# Fitting a nanobody to an HU domain-containing protein

A surface that mixes glutamates with methionine and aromatic rings asks two things of a binder. Its charged groups need water or polar partners, while its greasy groups are best covered up. That is the problem a nanobody faces at this largely helical site on an HU domain-containing protein.

The target: MATIRETILEYPSIEDMESFLDKVVFVKRGINPEAECTTENMKQVGLCVADTYAMLVNSQDFSENKLSITHPRSFYVQTAKQLYIENGEPEKAGKLGKRIIIKGKAGNRW

The starting nanobody: ELQLVESGGGLVQAGGSLTVSCAASGFTFSNYPMGWSRQAPGKERELVAYITIRGRTIYEDTVKGRFTISRDNAKNTLYLQMNSLKPEDTAMYYCARHFGFTRSPDYWGQGTQVTVSG

Modelled complex:
Amino acid sequence: MATIRETILEYPSIEDMESFLDKVVFVKRGINPEAECTTENMKQVGLCVADTYAMLVNSQDFSENKLSITHPRSFYVQTAKQLYIENGEPEKAGKLGKRIIIKGKAGNRW
Amino acid sequence: ELQLVESGGGLVQAGGSLTVSCAASGFTFSNYPMGWSRQAPGKERELVAYITIRGRTIYEDTVKGRFTISRDNAKNTLYLQMNSLKPEDTAMYYCARHFGFTRSPDYWGQGTQVTVSG
């Protein structure tokens, strides 16, 4: 039986972000991290990971001793974008440091 | 070339058991979470079982306690043991590779049919 916390911790570098998860992400999204992870709540789990990676990539301290960064920045950006898009928050994917996709002559999809 | 090949489907009476398997090739199997999804006629494909890189298992509520997902990284093979089968379990079952911990797979096979009569 896997809890939401245990499942999220399988993502790279999440263990260095547990304070942010506990104090910000789980509170903001109303998530009980000790609840069982199911196929129905995986949407919320994915969004929690995306929020955490969005914070991670916006910090300038990837190489600092307190962060176990094991992948290039692009991995965390792309993972967060994919998780936002597939779980119904695509506007947050557009904000992740690339450019804001503004309606123009052609509607863009990633 | 990346391939996922399901096998082991068939016709089973209600209350019976069946194991389907999936042979994976063309990628480092142990680096990916894997899952089984199913699609019944007229319904959308749904994720029914998921196994993480570290072997943690996640199930859809209606199969929990009856289905067991497992993986054998040495054989590049994913399994779904299905017990206490019901007619509503009738579906095409797809082996799926997932990216990170995502509900939507980035690759899946052609499927194997499981039909539960009775």
């Amino acid at each position: 039986m896997a809890t939401i916390r245990e499942t999220i911790l399988e993502y790279p570098s999440i263990e260095d972000m547990e304070s942010f998860l506990d104090k910000v992400v789980f509170v903001k999204r109303g998530i009980n991290p000790e609840a069982e992870c199911t196929t129905e709540n995986m949407k919320q789990v994915g969004l929690c990971v995306a929020d955490t990676y969005a914070m991670l990539v916006n910090s300038q301290d990837f190489s600092e001793n307190k962060l176990s960064i094991t992948h290039p920045r692009s991995f965390y950006v792309q993972t967060a974008k994919q998780l936002y898009i597939e779980n119904g928050e695509p506007e947050k994917a557009g904000k992740l440091g690339k450019r804001i996709i503004i309606k123009g002559k052609a509607g863009n999809r990633w | 070339e990346l391939q996922l090949v399901e096998s082991g489907g068939g016709l089973v009476q209600a209350g019976g058991s069946l194991t389907v398997s999936c042979a994976a090739s063309g990628f480092t199997f142990s680096n990916y979470p894997m899952g089984w999804s199913r699609q019944a006629p007229g319904k959308e494909r749904e994720l029914v079982a998921y196994i993480t890189i570290r072997g943690r298992t996640i199930y859809e509520d209606t199969v929990k306690g009856r289905f067991t997902i497992s993986r054998d990284n040495a054989k590049n093979t994913l399994y779904l043991q299905m017990n206490s089968l019901k007619p509503e379990d009738t579906a095409m079952y797809y082996c799926a590779r997932h990216f990170g911990f995502t509900r939507s797979p980035d690759y899946w096979g052609q499927g194997t049919q499981v039909t539960v009569s009775g």

Every structure and every effect of a mutation here is computed, not measured. Numbering is sequential along each chain and follows no antibody scheme. Each mutant is made from the best nanobody so far, the incumbent, and compared with it.

## The CDR3 loop and the end of CDR2

The first mutant combines F101Y and R103L in CDR3. F101 lies against the target's T7, Y11, M42 and V45, while R103 touches target M42 and K43 and hydrogen-bonds to E86 and N87. Against the incumbent, the pair is predicted to leave binding about the same, so it is not kept. The tyrosine settles among target Y11, P12 and F75. The leucine gives up K43 and N87, and binder S104 gains a hydrogen bond to target E86, so gains and losses may cancel.

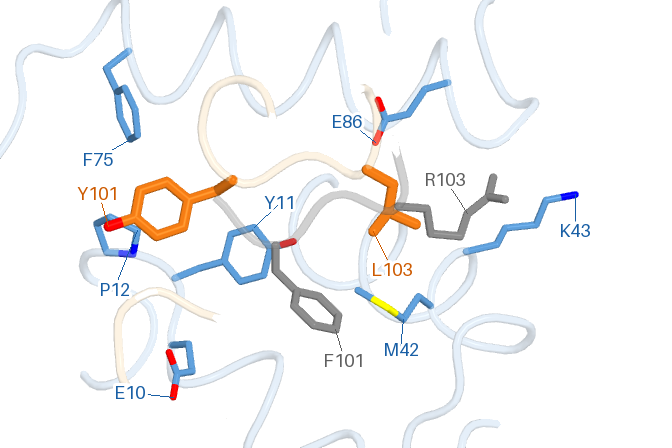
F101Y and R103L, with old side chains in gray, new ones in orange and target residues including Y11, M42 and F75 in blue. The close-ups each come from a single predicted structure, whose polar contacts are dashed; only those that persist from model to model count as bonds in the text.

Next come I58L and Y59F in CDR2, where I58 rests on the target's C37, T38 and T39, and Y59 grazes the last two. Predicted affinity turns out essentially unchanged, and the starting design stays. L58 loses target T39 while F59 makes a backbone-to-backbone hydrogen bond with it, perhaps an even trade.

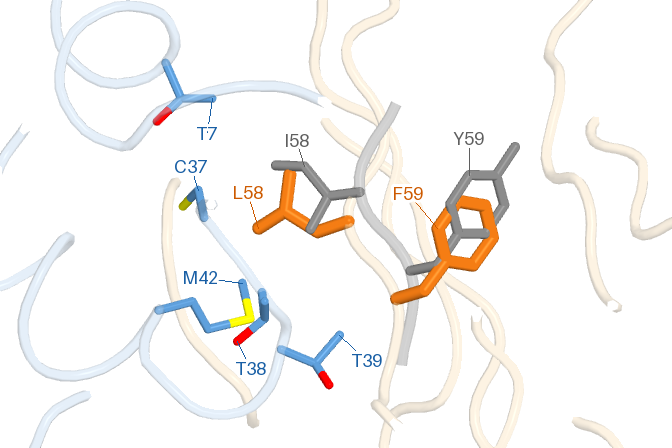
I58L and Y59F beside target C37, T38 and T39.

F101Y and R103L return with I53R, which replaces a CDR2 residue that only brushes target E10. Computed binding strength seems lower than for the incumbent. The mutant cannot be placed reliably on the target. Since the CDR3 pair alone is neutral, I53R looks unfavorable in this background, though no contacts show why.

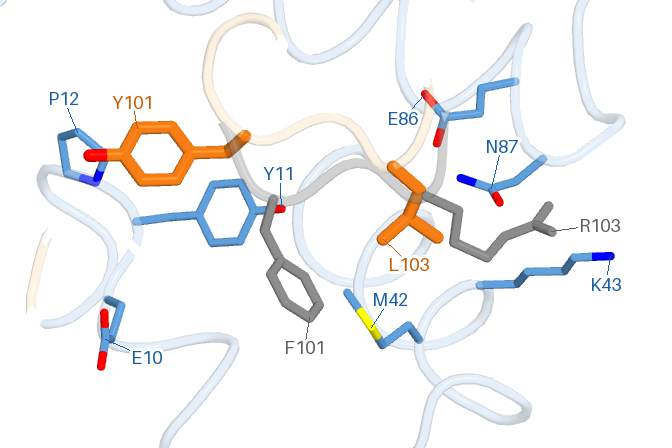
F101Y and R103L near target Y11, M42 and E86.

The same pair is now joined by F29I, at a CDR1 position with no stable target contact. This combination is predicted to make a better binder, and all three mutations carry forward. Y101 again meets target Y11, P12 and F75, L103 covers target M42, and S104 bonds to target E86. Comparison with the first mutant points to F29I as the difference. I29 makes no steady contact either, so it may act through the nanobody's own loop packing.

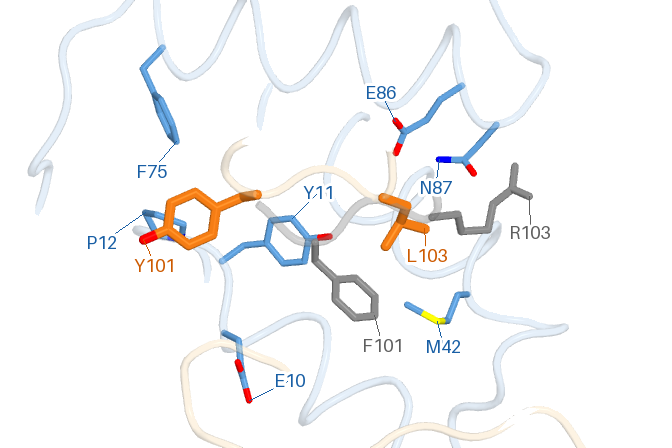
F101Y and R103L near target Y11, M42 and F75, with the old binder laid onto the new pose.

Y59T, L103V and S104H alter residues that all hydrogen-bond to the target: Y59 to its T39 backbone, and L103 and S104 to its E86. Predicted affinity turns out far lower, and no dependable binding geometry emerges. A shorter residue over target M42 or a bulky ring beside E86 could be responsible, but the mutations cannot be separated.

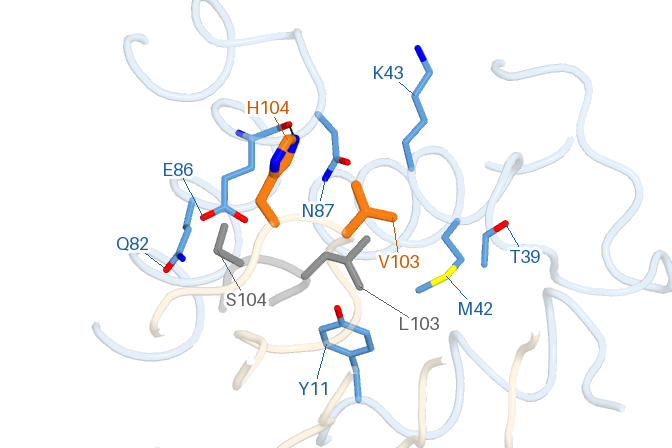
L103V and S104H with target M42, Q82 and E86.

## Around target E10, and the flanks of CDR3

I53R and R54K both sit by target E10, which I53 skims and R54 holds through packing and a backbone hydrogen bond. Modelled binding strength seems level with the incumbent, which stays. K54 keeps the packing without the bond, and R53 remains marginal. An added positive charge that forms no salt bridge may offer little.

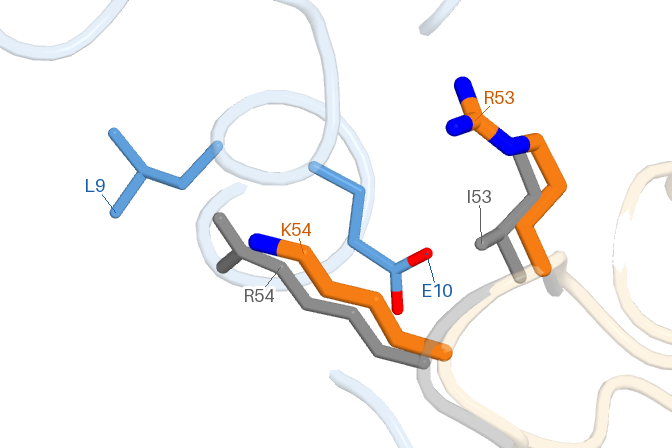
R54K and I53R beside target L9 and E10.

R54K is next paired with D106E, at a CDR3 position that has no lasting target contact. The pair is predicted to leave the nanobody a poorer binder. K54 retains the arginine's interactions with target E10, E106 stays out of contact, and binder F99 picks up target Q82. These contacts do not explain the drop.

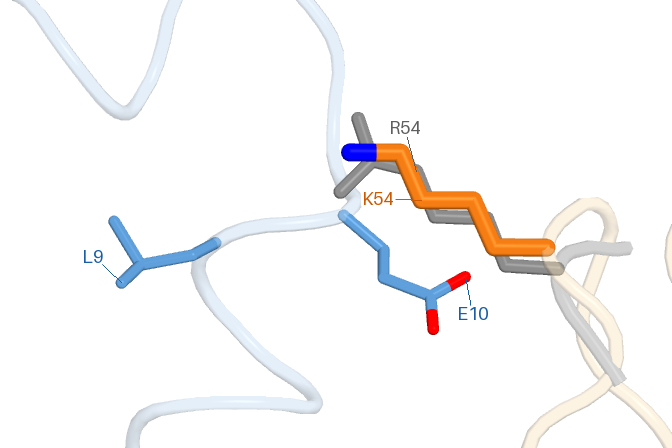
R54K next to target L9 and E10.

Another mutant combines R54K with F99G. F99 touches target T79 and Q82 in the starting design but has no steady partner in the incumbent. Predicted affinity turns out far higher, and both mutations are kept. K54 still leans on target E10, G99 makes no steady contact, and backbone hydrogen bonds to target E10 and Y11 are actually lost. R54K brings no gain in its other pairings, so glycine may be letting CDR3 relax, but F99G is never tested alone.

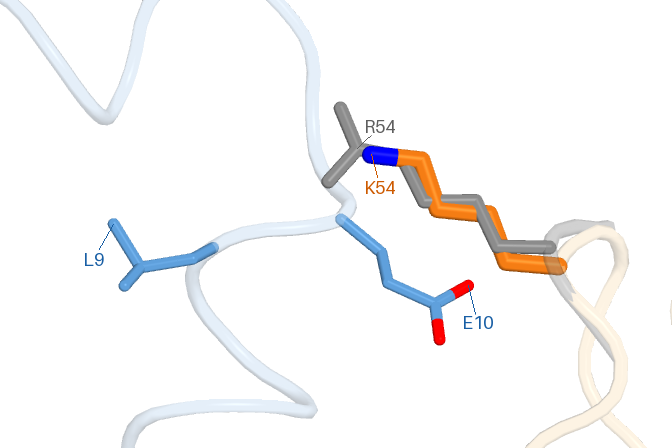
R54K with target residues L9 and E10.

I53R and D106E now come together, the first on the fringe of target E10 and the second without a regular target partner. Computed binding strength seems higher than for the incumbent, and this mutant takes its place. The contacts at both positions are unchanged and offer no explanation. Each mutation has already appeared in a poorer mutant, which suggests that their effects depend on the surrounding sequence.

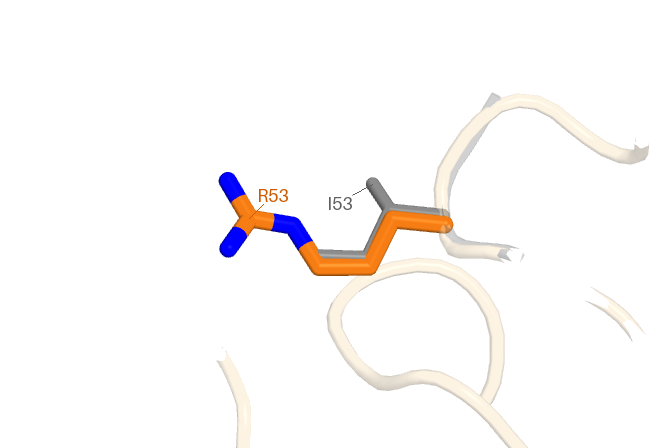
I53R, with no target residue close enough to be drawn.

## The contact faces of CDR2 and CDR3

T52I, I58R and S104N reach across the site. T52 hydrogen-bonds to target E10, I58 lies along the target's C37 to T39 loop, and S104 bonds to target E86. Together they are predicted to make a much poorer binder, with no trustworthy placement. Isoleucine lacks threonine's hydroxyl, and arginine puts a long, charged chain where a compact one fitted. Either could hurt, as could the larger asparagine.

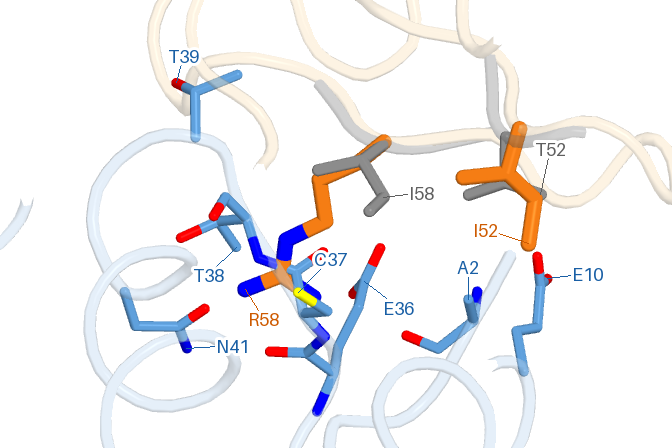
I58R and T52I near target E10, C37, T38 and T39, with the mutant laid onto the earlier design's pose.

L103I and S104R change the leucine over target M42 and the serine bonded to target E86. Expected affinity turns out lower. I103 preserves the leucine's contacts, but R104 merely rests against E86, with neither hydrogen bonds nor a salt bridge. A well-placed hydroxyl appears to serve this glutamate better than an opposite charge does.

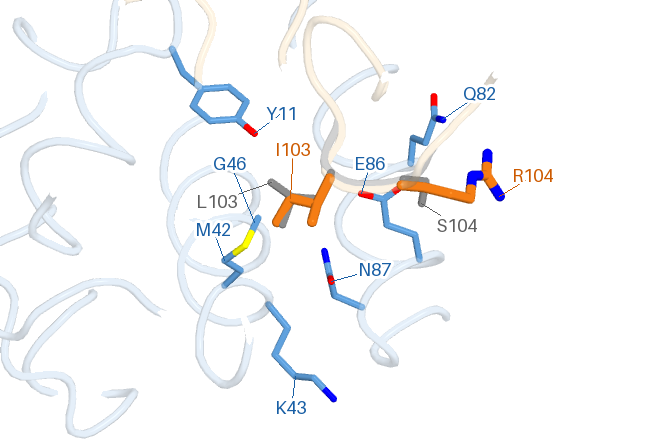
L103I and S104R with target M42, K43 and E86.

N31T and H98G, at positions without stable target contacts, accompany K54R, which restores arginine beside target E10. Modelled binding strength seems far lower than for the incumbent. The complex is too uncertain to read. One possibility is that H98 helps support CDR3, but any of the three mutations may contribute.

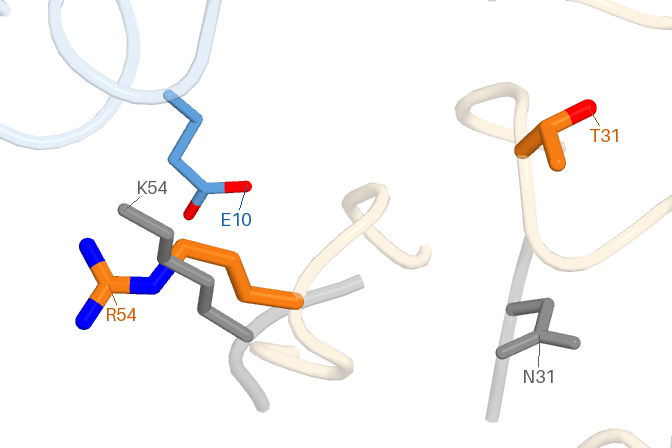
K54R and N31T, shown with target E10.

K54R, Y101F and L103R restore three starting residues. In the incumbent, these positions touch target E10, the target's Y11, P12 and F75 patch, and target M42 and E86, respectively. The reversions are predicted to leave a far poorer binder. F101 holds the same patch and R103 adds hydrogen bonds to target E86 and N87. In the framework, however, L47 loses target M42 and E60 loses its backbone bond to target T39. The extra bonds may come at the expense of the wider fit.

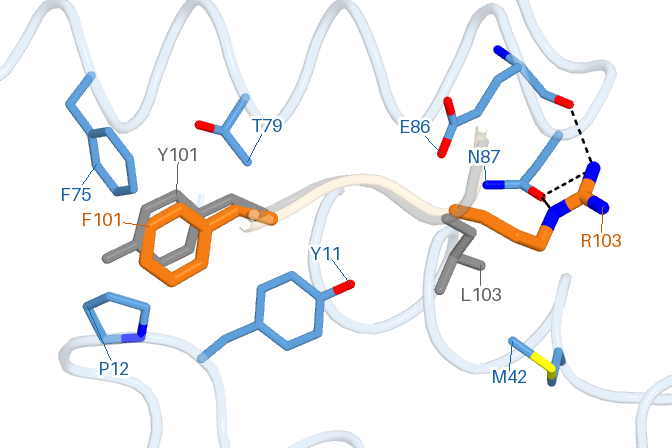
L103R and Y101F among target Y11, M42, F75, E86 and N87.

R56K is paired with P105L. R56 touches target A2 and forms salt bridges with E6 and E10, while P105 has no consistent contact. Predicted affinity turns out far lower. The nanobody shifts: K56 bridges only to target E6, R53 takes over target E10, and Y101 loses target Y11. Lysine may be unable to span the glutamates as arginine's broad tip does, and removing proline may loosen CDR3.

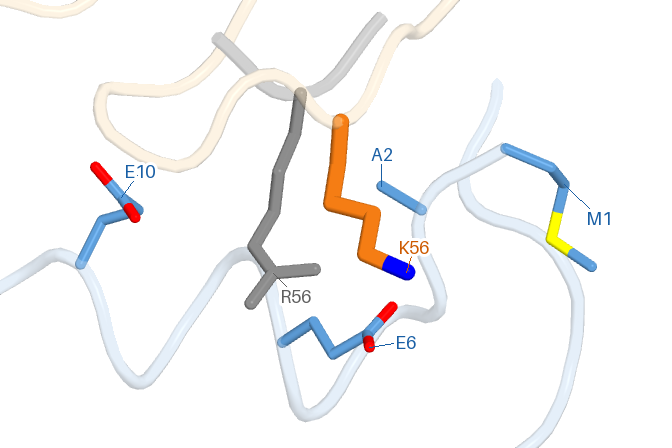
R56K with target M1, A2, E6 and E10.

I58L, Y101R and P105V change the isoleucine on the target's C37 to T39 loop, the tyrosine on its aromatic patch, and the same proline. Computed binding strength seems far below the incumbent's, and no reliable arrangement is found. I58L is tolerated in an earlier mutant, so suspicion falls more on losing the ring or the proline.

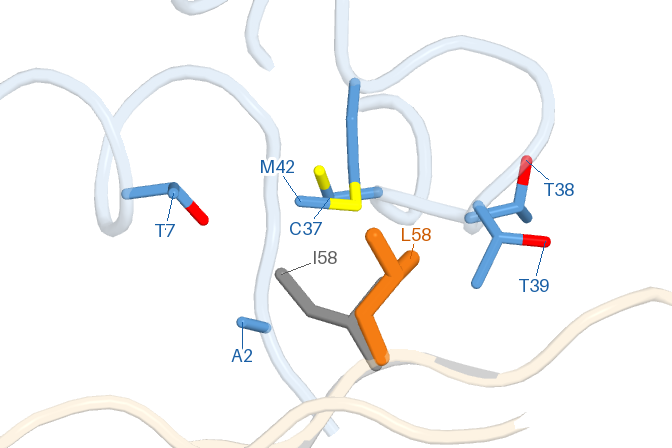
I58L by target C37, T38 and T39, with the mutant laid onto the earlier design's pose.

K54R and Y101F return, beside target E10 and the aromatic patch, this time with L103S over target M42. The set is predicted to make a much poorer binder. R54 regains a backbone bond to target E10 and F101 keeps the patch, but S103 loses target M42 and the backbone bond to E86. Serine is probably too small to cover the methionine, although the two reversions also occur in another much poorer mutant.

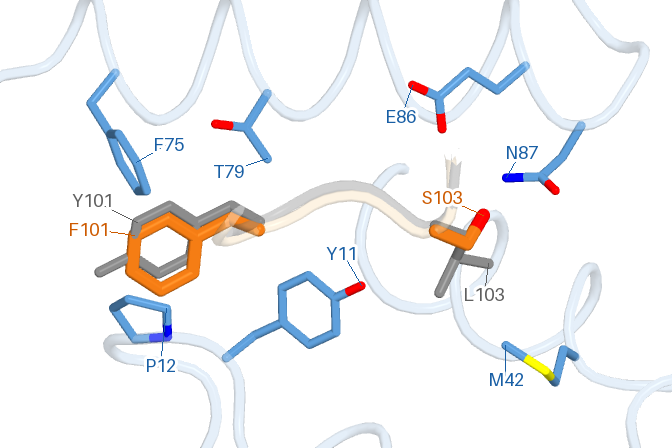
Y101F and L103S with target Y11, P12, M42 and F75.

Y101F and S104N remove the tyrosine's hydroxyl at the aromatic patch and replace the serine bonded to target E86. Modelled affinity turns out far lower. The nanobody shifts, with F101 moving onto target T7, C37, M42, V45 and G46, and both L103 and N104 lacking the former bonds to target E86. The tyrosine and serine may together keep CDR3 in register.

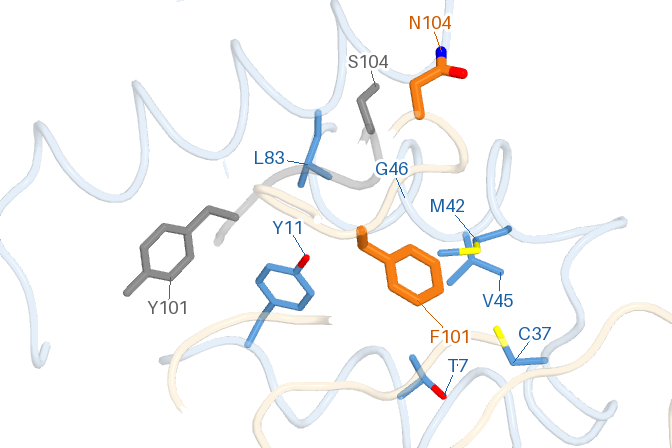
Y101F and S104N near target T7, M42 and V45, with the old binder laid onto the new pose.

## What this target wants from a binder

The best design carries F29I, I53R, R54K, F99G, F101Y, R103L and D106E. It is predicted to bind far better than the start, and its interface is modelled with confidence.

Its sequence: ELQLVESGGGLVQAGGSLTVSCAASGFTISNYPMGWSRQAPGKERELVAYITRKGRTIYEDTVKGRFTISRDNAKNTLYLQMNSLKPEDTAMYYCARHGGYTLSPEYWGQGTQVTVSG

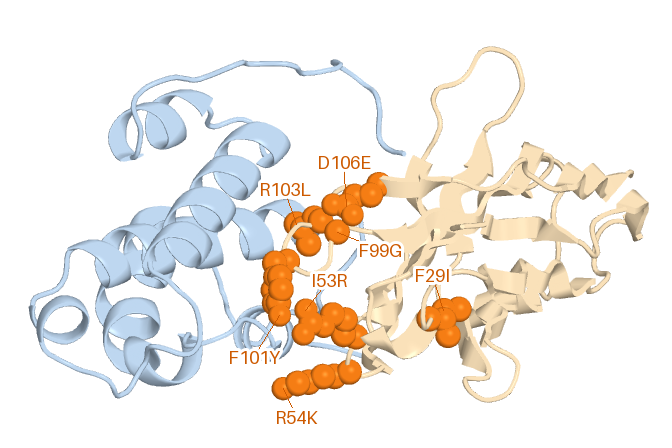
The final complex, with the target in pale blue, the binder in pale orange and side chains that differ from the start as orange spheres.

At the target's E6 and E10, the predictions favor a hydroxyl at binder position 52 and an arginine at 56 that reaches both glutamates, with K54 alongside. The target's E36 to T39 loop takes a compact hydrophobic residue at binder position 58, backbone hydrogen bonds from 59 and 60, and a salt bridge from K64. Target M42 is covered by the binder's L47, Y50 and L103. In CDR3, the favored combination also puts tyrosine at 101 against target Y11, P12 and F75, and a small serine at 104 against target E86.

The predictions disfavor mutants that enlarge S104, replace P105 or R56, or put arginine at 58 or 101, though each of these changes comes with others. They also favor designs with I29, G99 and the R53 and E106 pair, which hardly meet the target at all. Against this site, the shape of the binder's loops appears to matter alongside its contacts, and an extra charge or hydrogen bond is no guarantee of better predicted binding.